# Reshaping a minibinder against sirohydrochlorin ferrochelatase

The target is sirohydrochlorin ferrochelatase from Bacillaceae.

Target sequence: MEAVLYVSHGSRIAAARHEAARFVEQCRRVIDIPIQELCFVELAEPDIVTGVDRCVAQGATRVIVVPLLLLSAGHAKHDIPAALDIARRRHPSVDILCGAPFGVHEAMIDIMIDRISEQSAPLDGESMILLVGRGSSDPDTKRDMSAIAALLKEKTNVPHVDVCFLAAIRPTLDEGLERAHASAYRRVFVVPYLLFTGVLMKTIERKLQGFSVSDKEWHLCSYLGDHPRLVLLIQQQVLSLSSVKKGA

Starting binder sequence: MKFVSRMTDEQKEELQRLADEYRDIAENNDPEDDEIFYQLFDIVFDMYLLFAPTIDDDASYEEAEEVAEEFKQFLQDFVGGEYIYKFLMGQ

Computed backbone of the complex, before any changes:
């Protein structure tokens, strides 16, 4: 019997935890696997080890672990693998498979294009895009965000796509907003490359208010979180991992 | 502290003001209250923004990790709220 174990960051904010849970409920509707559980890396219960324990207690002999993570950084590289090593030792007869973060993927580009189109303003030769990522001290984060920016520019033909980060690395959000403000472009689409993080949206909105007196058009796009394409991407990942034959 | 020493006197004064504000809010309020968490989060974010400019634009990823570790240590030793910074970092 197969289980899916979704792994989210975690949050002390109940609204953020509920957002992750609502997203998982959308995934339940399209993923035909009898056991589906949500766990958190930190700041919420259950943790990953407890999440696996719950799947096994329901009769799972295979657990498909699905990280709800945008990019490969500390959680994907260290925290999740470490927790799964503990879980494998606790359940040596259970086959535990782990998917990858969403990564640099065309479906993610399509989501961002949809979020920009929701703004009822043209993405044209007078426009630029400012991507806002969470950030990480892992050098892959900046490389991957740069690759995403390049793909977004290529697909939209917008003249400029810039990247900034909320934490860990530069350019910071303030630096990204100032560069966009000083640019010649009349319209700036601020695109939060984020999941399940209403707190981070409030901070971005607060910082953007400092530029509200500009002649420039500022469009804060919705973050990725509840987009239907994201649910389909997870379904595809689960189906791919479910087809892996044990001992084949 | 390496990166604090690179701050201007004005930046150090602002860092101290933010640290004092954090402690005052955290001591006098329920940490389970969502509005309190939002206020504390904004203070931690603004303190981080005082640390971030202390590195060069072309700094190595090792130096970026050093800034992050020093900021985490600063919160642990003087302020509290290192769990908020972990959330911001996605850790």
């Amino acid at each position: 019997m197969e289980a899916v174990l979704y792994v989210s960051h975690g949050s002390r904010i109940a609204a953020a935890r509920h957002e992750a849970a609502r997203f998982v409920e959308q995934c339940r509707r399209v993923i035909d696997i009898p056991i589906q559980e949500l766990c958190f890396v930190e700041l919420a219960e259950p943790d990953i080890v407890t999440g696996v324990d719950r799947c096994v207690a329901q009769g799972a002999t295979r657990v498909i672990v699905v990280p709800l993570l945008l990019l490969s950084a500390g959680h994907a590289k260290h925290d999740i693998p470490a927790a799964l090593d503990i879980a494998r030792r606790r359940h040596p007869s259970v086959d535990i498979l782990c998917g990858a973060p969403f990564g640099v993927h065309e479906a993610m580009i399509d989501i961002m294009i949809d979020r920009i189109s929701e703004q009822s303003a043209p993405l044209d030769g007078e426009s630029m895009i400012l991507l806002v990522g969470r950030g990480s001290s892992d050098p892959d984060t900046k490389r991957d965000m740069s690759a995403i920016a390049a793909l977004l520019k290529e697909k939209t033909n917008v003249p400029h796509v810039d990247v900034c980060f909320l934490a860990a690395i530069r350019p910071t959000l303030d630096e990204g907003l100032e560069r966009a403000h000083a640019s010649a472009y009349r319209r700036v689409f601020v695109v939060p490359y984020l999941l399940f993080t209403g707190v981070l949206m409030k901070t971005i909105e607060r910082k953007l208010q400092g530029f509200s007196v500009s002649d420039k058009e500022w469009h804060l796009c919705s973050y990725l979180g509840d987009h239907p394409r994201l649910v389909l991407l997870i379904q595809q990942q689960v189906l791919s991992l479910s087809s892996v034959k044990k001992g084949a | 502290m390496k990166f604090v020493s690179r701050m201007t006197d004005e930046q150090k004064e602002e860092l101290q003001r933010l640290a004092d504000e954090y402690r005052d809010i955290a001591e006098n309020n329920d940490p389970e209250d969502d509005e309190i968490f939002y206020q504390l989060f904004d203070i931690v974010f603004d303190m981080y923004l005082l640390f971030a400019p202390t590195i060069d634009d072309d700094a190595s990823y090792e130096e970026a990790e050093e800034v992050a570790e020093e900021f985490k240590q600063f919160l642990q030793d003087f302020v509290g709220g290192e769990y908020i910074y972990k959330f911001l970092m996605g850790q």

Every structure and every effect on binding described here comes from computation, not from experiment.

## Round 1: F to Y at position 45

The predicted outcome of F to Y at position 45 is a gain in binding. In the binder's second helix, F45 rests against target L166, T203 and K207. Tyrosine keeps these contacts and adds a hydrogen bond to the backbone of target L166, so its hydroxyl probably helps by giving the ring a polar anchor. This variant becomes the template, the best design so far, on which further changes are made.

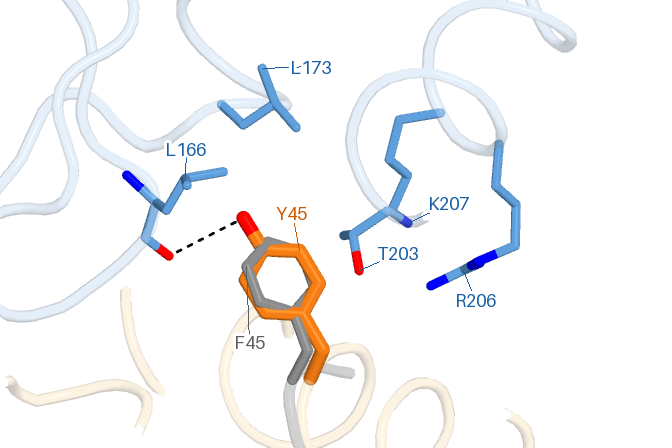
F to Y at position 45, with the old side chain gray, the new one orange, and target residues including L166, T203 and K207 blue. The close-ups each come from a single predicted structure, whose polar contacts are dashed; the text counts only contacts that most of the models share.

## Round 2: Y to L at position 38, Y to S at position 61

Swapped into the template, these changes do not alter predicted binding. Binder L38 still touches target K202 but lets go of V199. In helix 3, S61 keeps target P139 while losing the tyrosine's packing and hydrogen bond with target S137. Neither ring seems essential, although new contacts elsewhere may compensate. The template stays as it is.

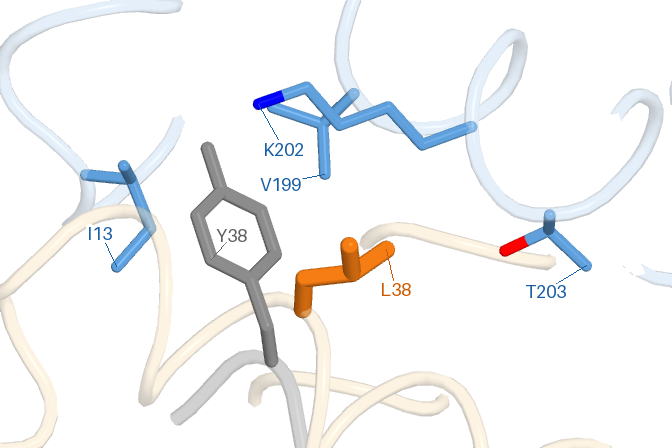
Y to L at position 38, beside target I13, V199, K202 and T203.

## Round 3: P to W at position 31, A to D at position 52

With these two changes, binding is expected to fall far below the template's. Beforehand, binder P31 only grazes target R12, and A52 grazes target R170 and T172. The variant cannot be placed reliably on the target, so there are no new contacts to interpret. Replacing a rigid loop proline or putting a charge on helix 2 could each be responsible. Both changes are dropped.

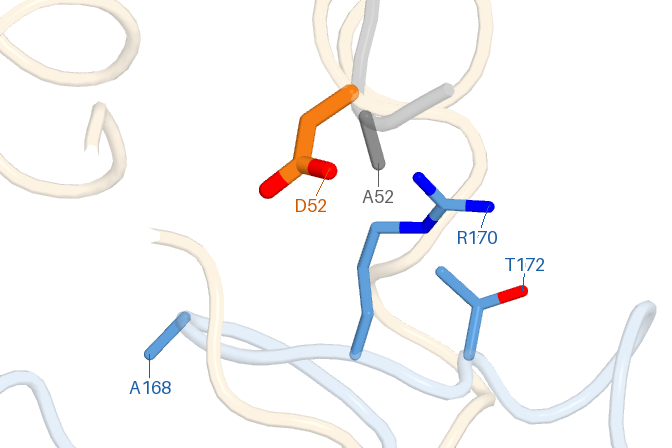
A to D at position 52, overlaid on the template's pose near target A168, R170 and T172.

## Round 4: D to E at position 57

The computed result of D to E at position 57 is stronger binding. In a binder loop, D57 forms a salt bridge with target R170. Glutamate, one methylene longer, lies against target R170 and P171 and pairs its charge with target R179. The charge is unchanged, so the benefit may come from a better fit against this surface. E57 joins the template.

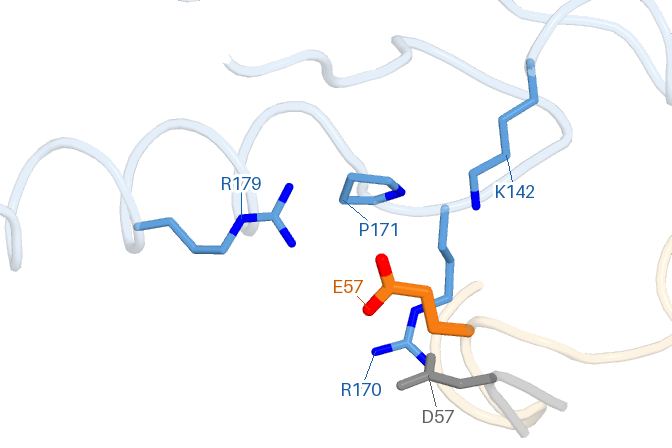
D to E at position 57, with target K142, R170, P171 and R179.

## Round 5: P to D at position 53, E to S at position 65

Placed in the template, this pair leaves modelled binding about the same. Binder P53 has little contact with the target, and D53 brings a negative charge near target E175. S65 gives up the glutamate's hydrogen bond to target S137. New hydrogen bonds from binder D56 and Y61 may offset these costs. Neither change is kept.

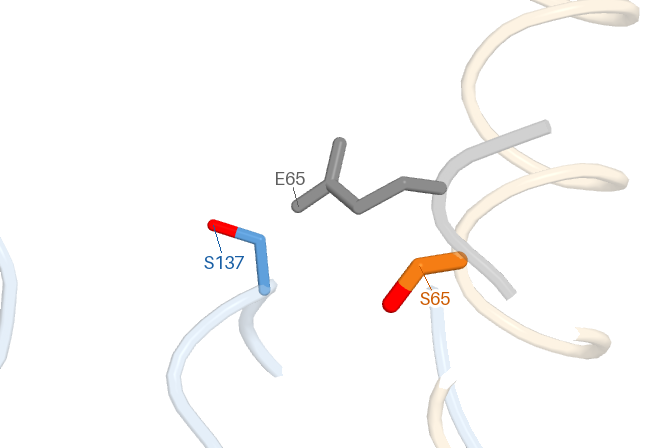
E to S at position 65, next to target S137.

## Round 6: A to Q at position 52, D to Q at position 56

With both glutamines in place, binding is expected to decrease. Binder Q52 presses against target T172, which alanine only brushed, while position 56 stays at the fringe of target R170. Binder L49 loses its own contact with T172, and Y45 loses target K207. The larger residue at 52 may displace its neighbours, but its effect is not isolated. The template is unchanged.

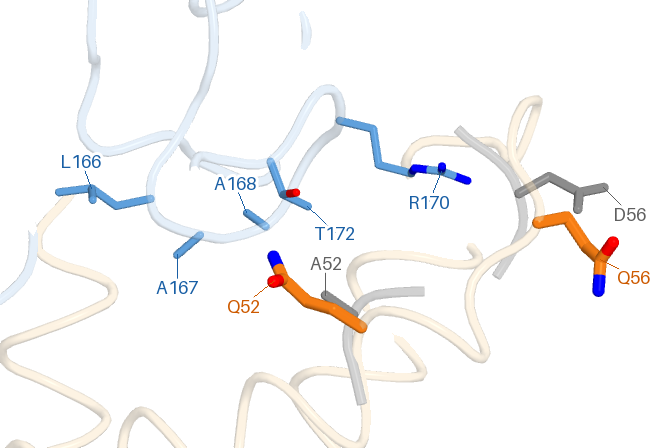
A to Q at position 52 and D to Q at position 56, near target A168, R170 and T172.

## Round 7: Y to W at position 48, F to M at position 87

The predicted outcome of these changes is improved binding. Binder W48 trades a hydrogen bond to the backbone of target A168 for packing across both A167 and A168, small residues that a broad ring can cover. In helix 4, M87 leaves target S11 and L200 for L43, and its backbone hydrogen bonds to target R134. The pair outweighs the loss of binder E57's contacts with target R170, P171 and R179, and both changes are carried forward.

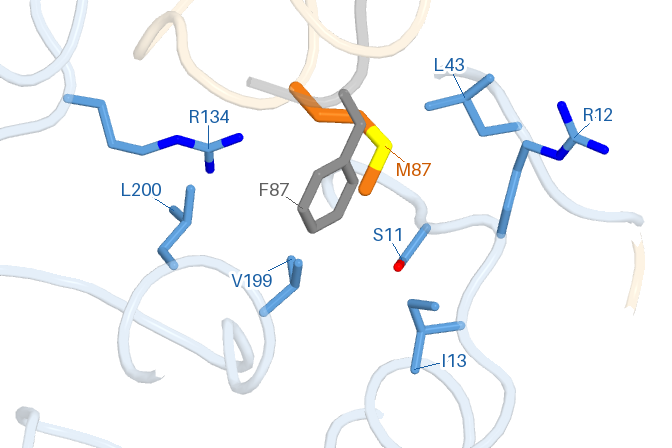
F to M at position 87, among target S11, L43, R134 and L200.

## Round 8: Y to E at position 38

Introduced into the template, Y to E at position 38 impairs predicted binding. The tyrosine covers target I13, V199 and K202, whereas glutamate keeps only K202, with a salt bridge. Binder Y45 and L49 also lose touch with target D174. In this setting, the new charge pair apparently fails to repay the lost contacts, and Y38 stays.

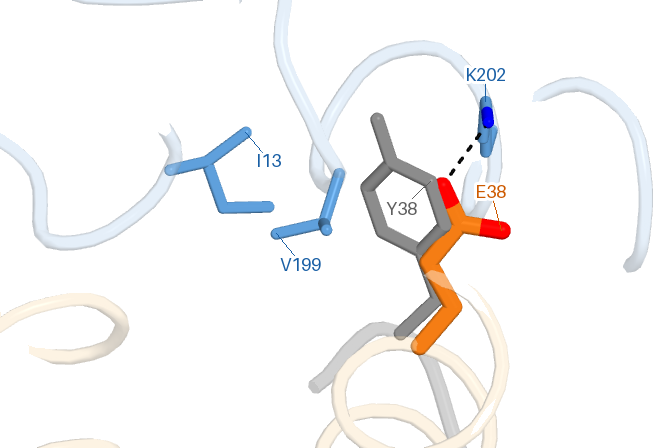
Y to E at position 38, facing target I13, V199 and K202.

## Round 9: F to Y at position 37, M to E at position 87

Once these changes are made, binding is expected to increase. Binder Y37 touches target R12, I13 and V199, just as phenylalanine does. E87 retains methionine's contacts, adds packing with target S11 and V199, and hydrogen bonds to S11 and the backbone of R12. A carboxylate plausibly suits this target loop and its hydrogen bond donors, though Y37 may contribute too. Both enter the template.

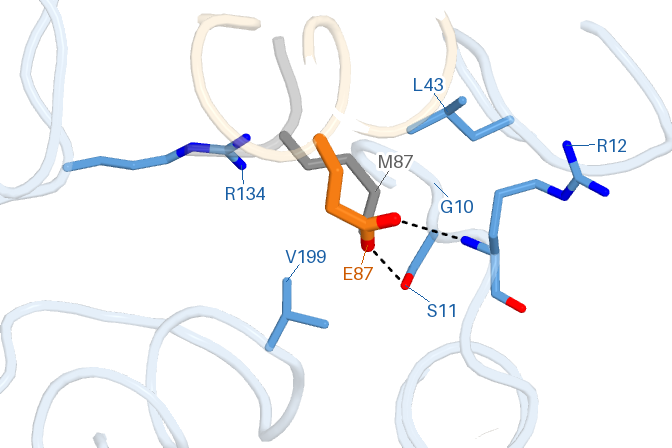
M to E at position 87, with target S11, R12, L43, R134 and V199.

## Round 10: A to Y at position 64, E to Y at position 65

The two tyrosines yield no real change in computed binding. Binder A64 hardly reaches the target, while Y64 lies against target I169 and R170 and hydrogen bonds to the latter's backbone. Position 65 only skims target S137 with either side chain. The contacts do not explain why the extra interactions bring no benefit, and the template stands.

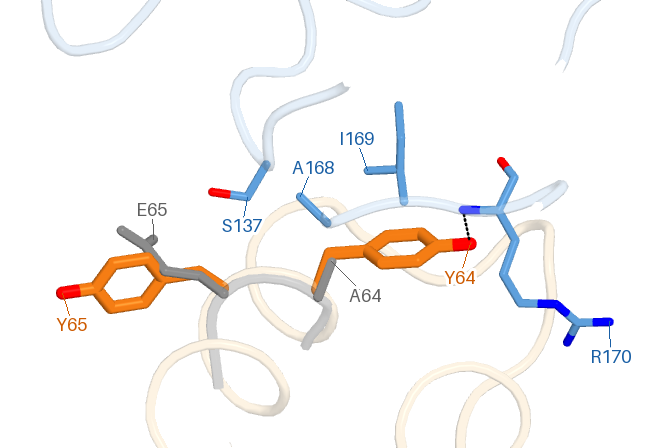
A to Y at position 64 and E to Y at position 65, beside target S137, A168, I169 and R170.

## Round 11: Y to E at position 38, Y to K at position 61

Swapped in together, these changes boost predicted binding. Binder E38 again exchanges target I13 and V199 for a salt bridge with K202. K61 touches target P139, as the tyrosine does, and binder A64 gains contact with target S137.

The same glutamate is unfavorable alone in round 8, so the difference may come from K61 or from the template's intervening changes at 37 and 87. The contacts do not settle which. E38 and K61 are both adopted.

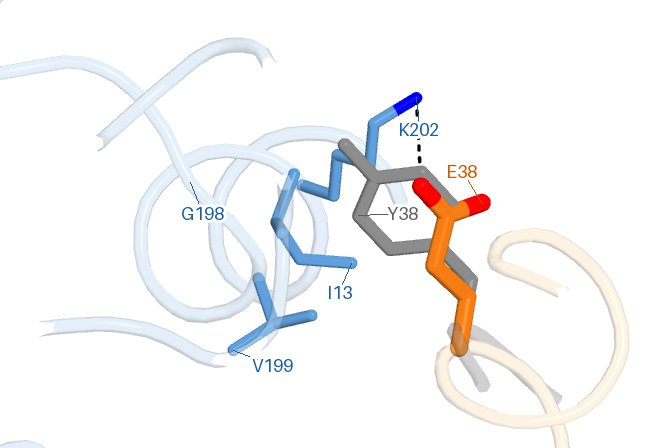
Y to E at position 38, near target I13, G198, V199 and K202.

## Round 12: F to L at position 41, E to V at position 57

This variant is expected to bind more weakly than the template. Binder F41 spans target V199 and L200, but the smaller leucine reaches only V199, and neighbouring binder Y37 loses its hold on that residue. V57 preserves the loop's packing but cannot form the salt bridge with target R179. Either loss could matter on this evidence, and the pair is set aside.

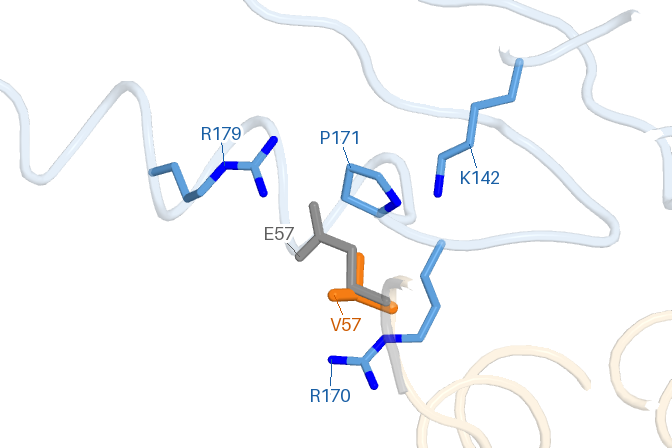
E to V at position 57, with target K142, R170, P171 and R179.

## Round 13: W to S at position 48, Q to E at position 91

The modelled outcome of these changes is a large loss of binding. Binder W48 covers target A167 and A168, whereas serine makes no lasting contact. At the binder's C terminus, E91 keeps a backbone hydrogen bond with target H75 and gains a bond to S137, but loses target A73, G74, R134 and G135. Removing the large ring is a likely cost, though the altered tail may share the blame. Neither change is retained.

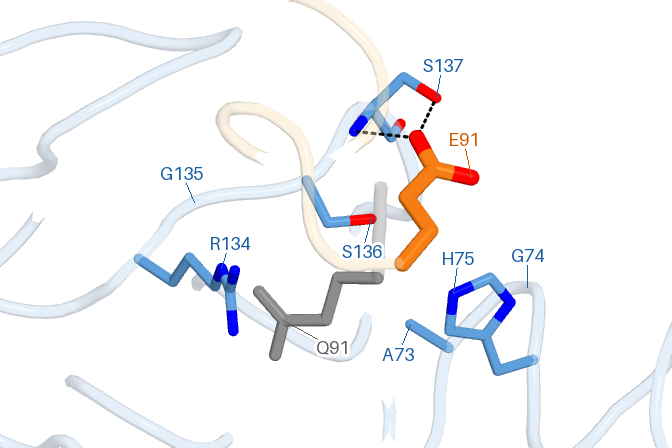
Q to E at position 91, among target A73, G74, H75, R134, G135 and S137.

## Round 14: E to L at position 38, E to W at position 87

Built into the template, these changes weaken predicted binding. Binder L38 gains packing with target I13 and V199 but forfeits the salt bridge to K202. W87 spreads over target H9, E42, L43, V199 and L200 and hydrogen bonds to the backbone of G10, replacing glutamate's bonds to target S11 and R12. More hydrophobic contact seems a poor exchange for these polar interactions. Both glutamates remain.

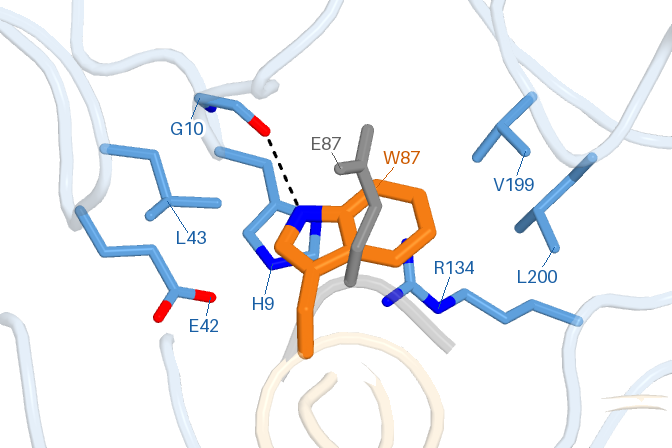
E to W at position 87, surrounded by target H9, G10, E42, L43, V199 and L200.

## Round 15: E to V at position 57

With E to V at position 57 alone, binding is expected to stay level. Valine loses the salt bridge to target R179 while keeping the packing with R170 and P171 and a backbone hydrogen bond to target K142. The bridge therefore looks dispensable, making packing the likelier source of the gain in round 4. Because round 12 uses this same template, its loss now points to F to L at position 41. The template keeps E57.

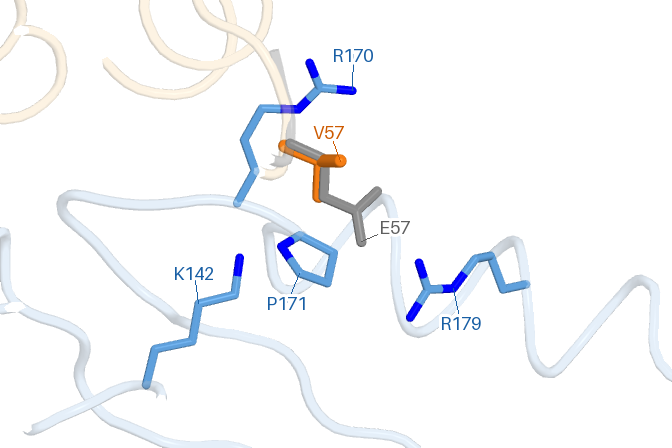
E to V at position 57, beside target K142, R170, P171 and R179.

## Round 16: D to A at position 42, Y to D at position 83

The predicted result of this pair is a gain in binding. Binder A42 gives up a salt bridge with target R206 but still touches it and hydrogen bonds to it through the backbone. D83 keeps the tyrosine's contacts with target R12 and L43 and adds a salt bridge to R12. Binder P31 and D34 also gain hydrogen bonds to target R12 and A14, respectively. A firmer grip on this target loop may explain the result, though the changes are not tested separately. Both pass into the template.

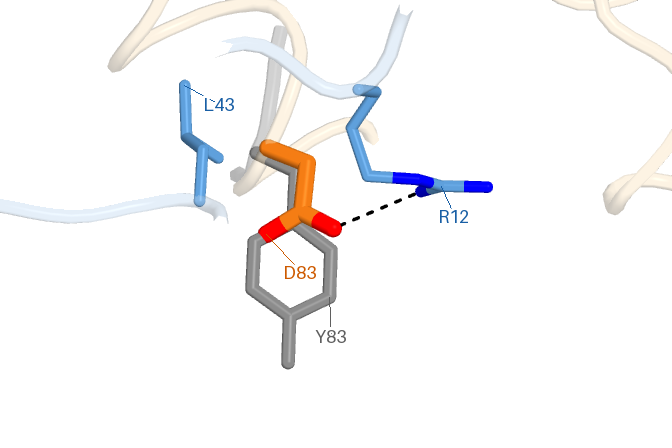
Y to D at position 83, next to target R12 and L43.

## Round 17: F to W at position 41, K to L at position 61

Added to the template, these changes reduce computed binding. Binder W41 still covers target V199 and L200 and adds a hydrogen bond to T203, while L61 touches target S137 as well as P139. However, binder Y37 loses target V199, Y45 loses its bond to target D174, and A64 loses target S137. The bulkier ring may crowd its helix neighbours, although L61 could also be at fault. Both changes are discarded.

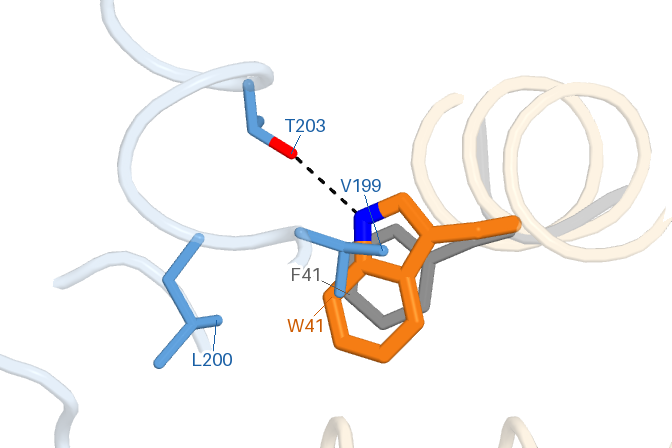
F to W at position 41, against target V199, L200 and T203.

## The resulting design

The best design overall comes from round 16. It is predicted to bind far better than the start, with a confidently modelled interface, and carries the new residues Y37, E38, A42, Y45, W48, E57, K61, D83 and E87.

Final binder sequence: MKFVSRMTDEQKEELQRLADEYRDIAENNDPEDDEIYEQLFAIVYDMWLLFAPTIDEDASKEEAEEVAEEFKQFLQDFVGGEDIYKELMGQ

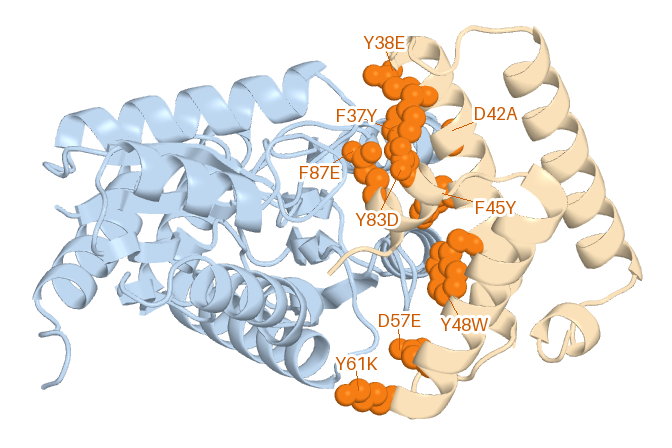
The final complex, with the target pale blue, the binder pale orange, and side chains that differ from the start as orange spheres.

## What this target wants from a binder

The predictions favor an aromatic face on binder helix 2: Y37 against target I13 and V199, F41 over target V199 and L200, Y45 on target L166, T203 and K207, and W48 across target A167 and A168. Position 45 benefits from a hydroxyl, and phenylalanine appears to be the best size tried at 41.

On helix 4, they favor designs with acidic residues at 83 and 87, facing the target loop that holds S11 and R12. Binder position 57 seems to need packing against target R170 and P171 more than charge, since glutamate and valine serve about equally. Glutamate at 38 is favored only in context, here alongside K61.

The changes to avoid, mostly judged from pairs, are shrinking W48, resizing F41, putting a bulky ring at 87, enlarging A52, and the accompanying replacements of P31 and Q91. Extra contacts from helix 3 bring no dependable predicted benefit, so a new side chain is best judged by what its neighbours lose as well as by what it gains.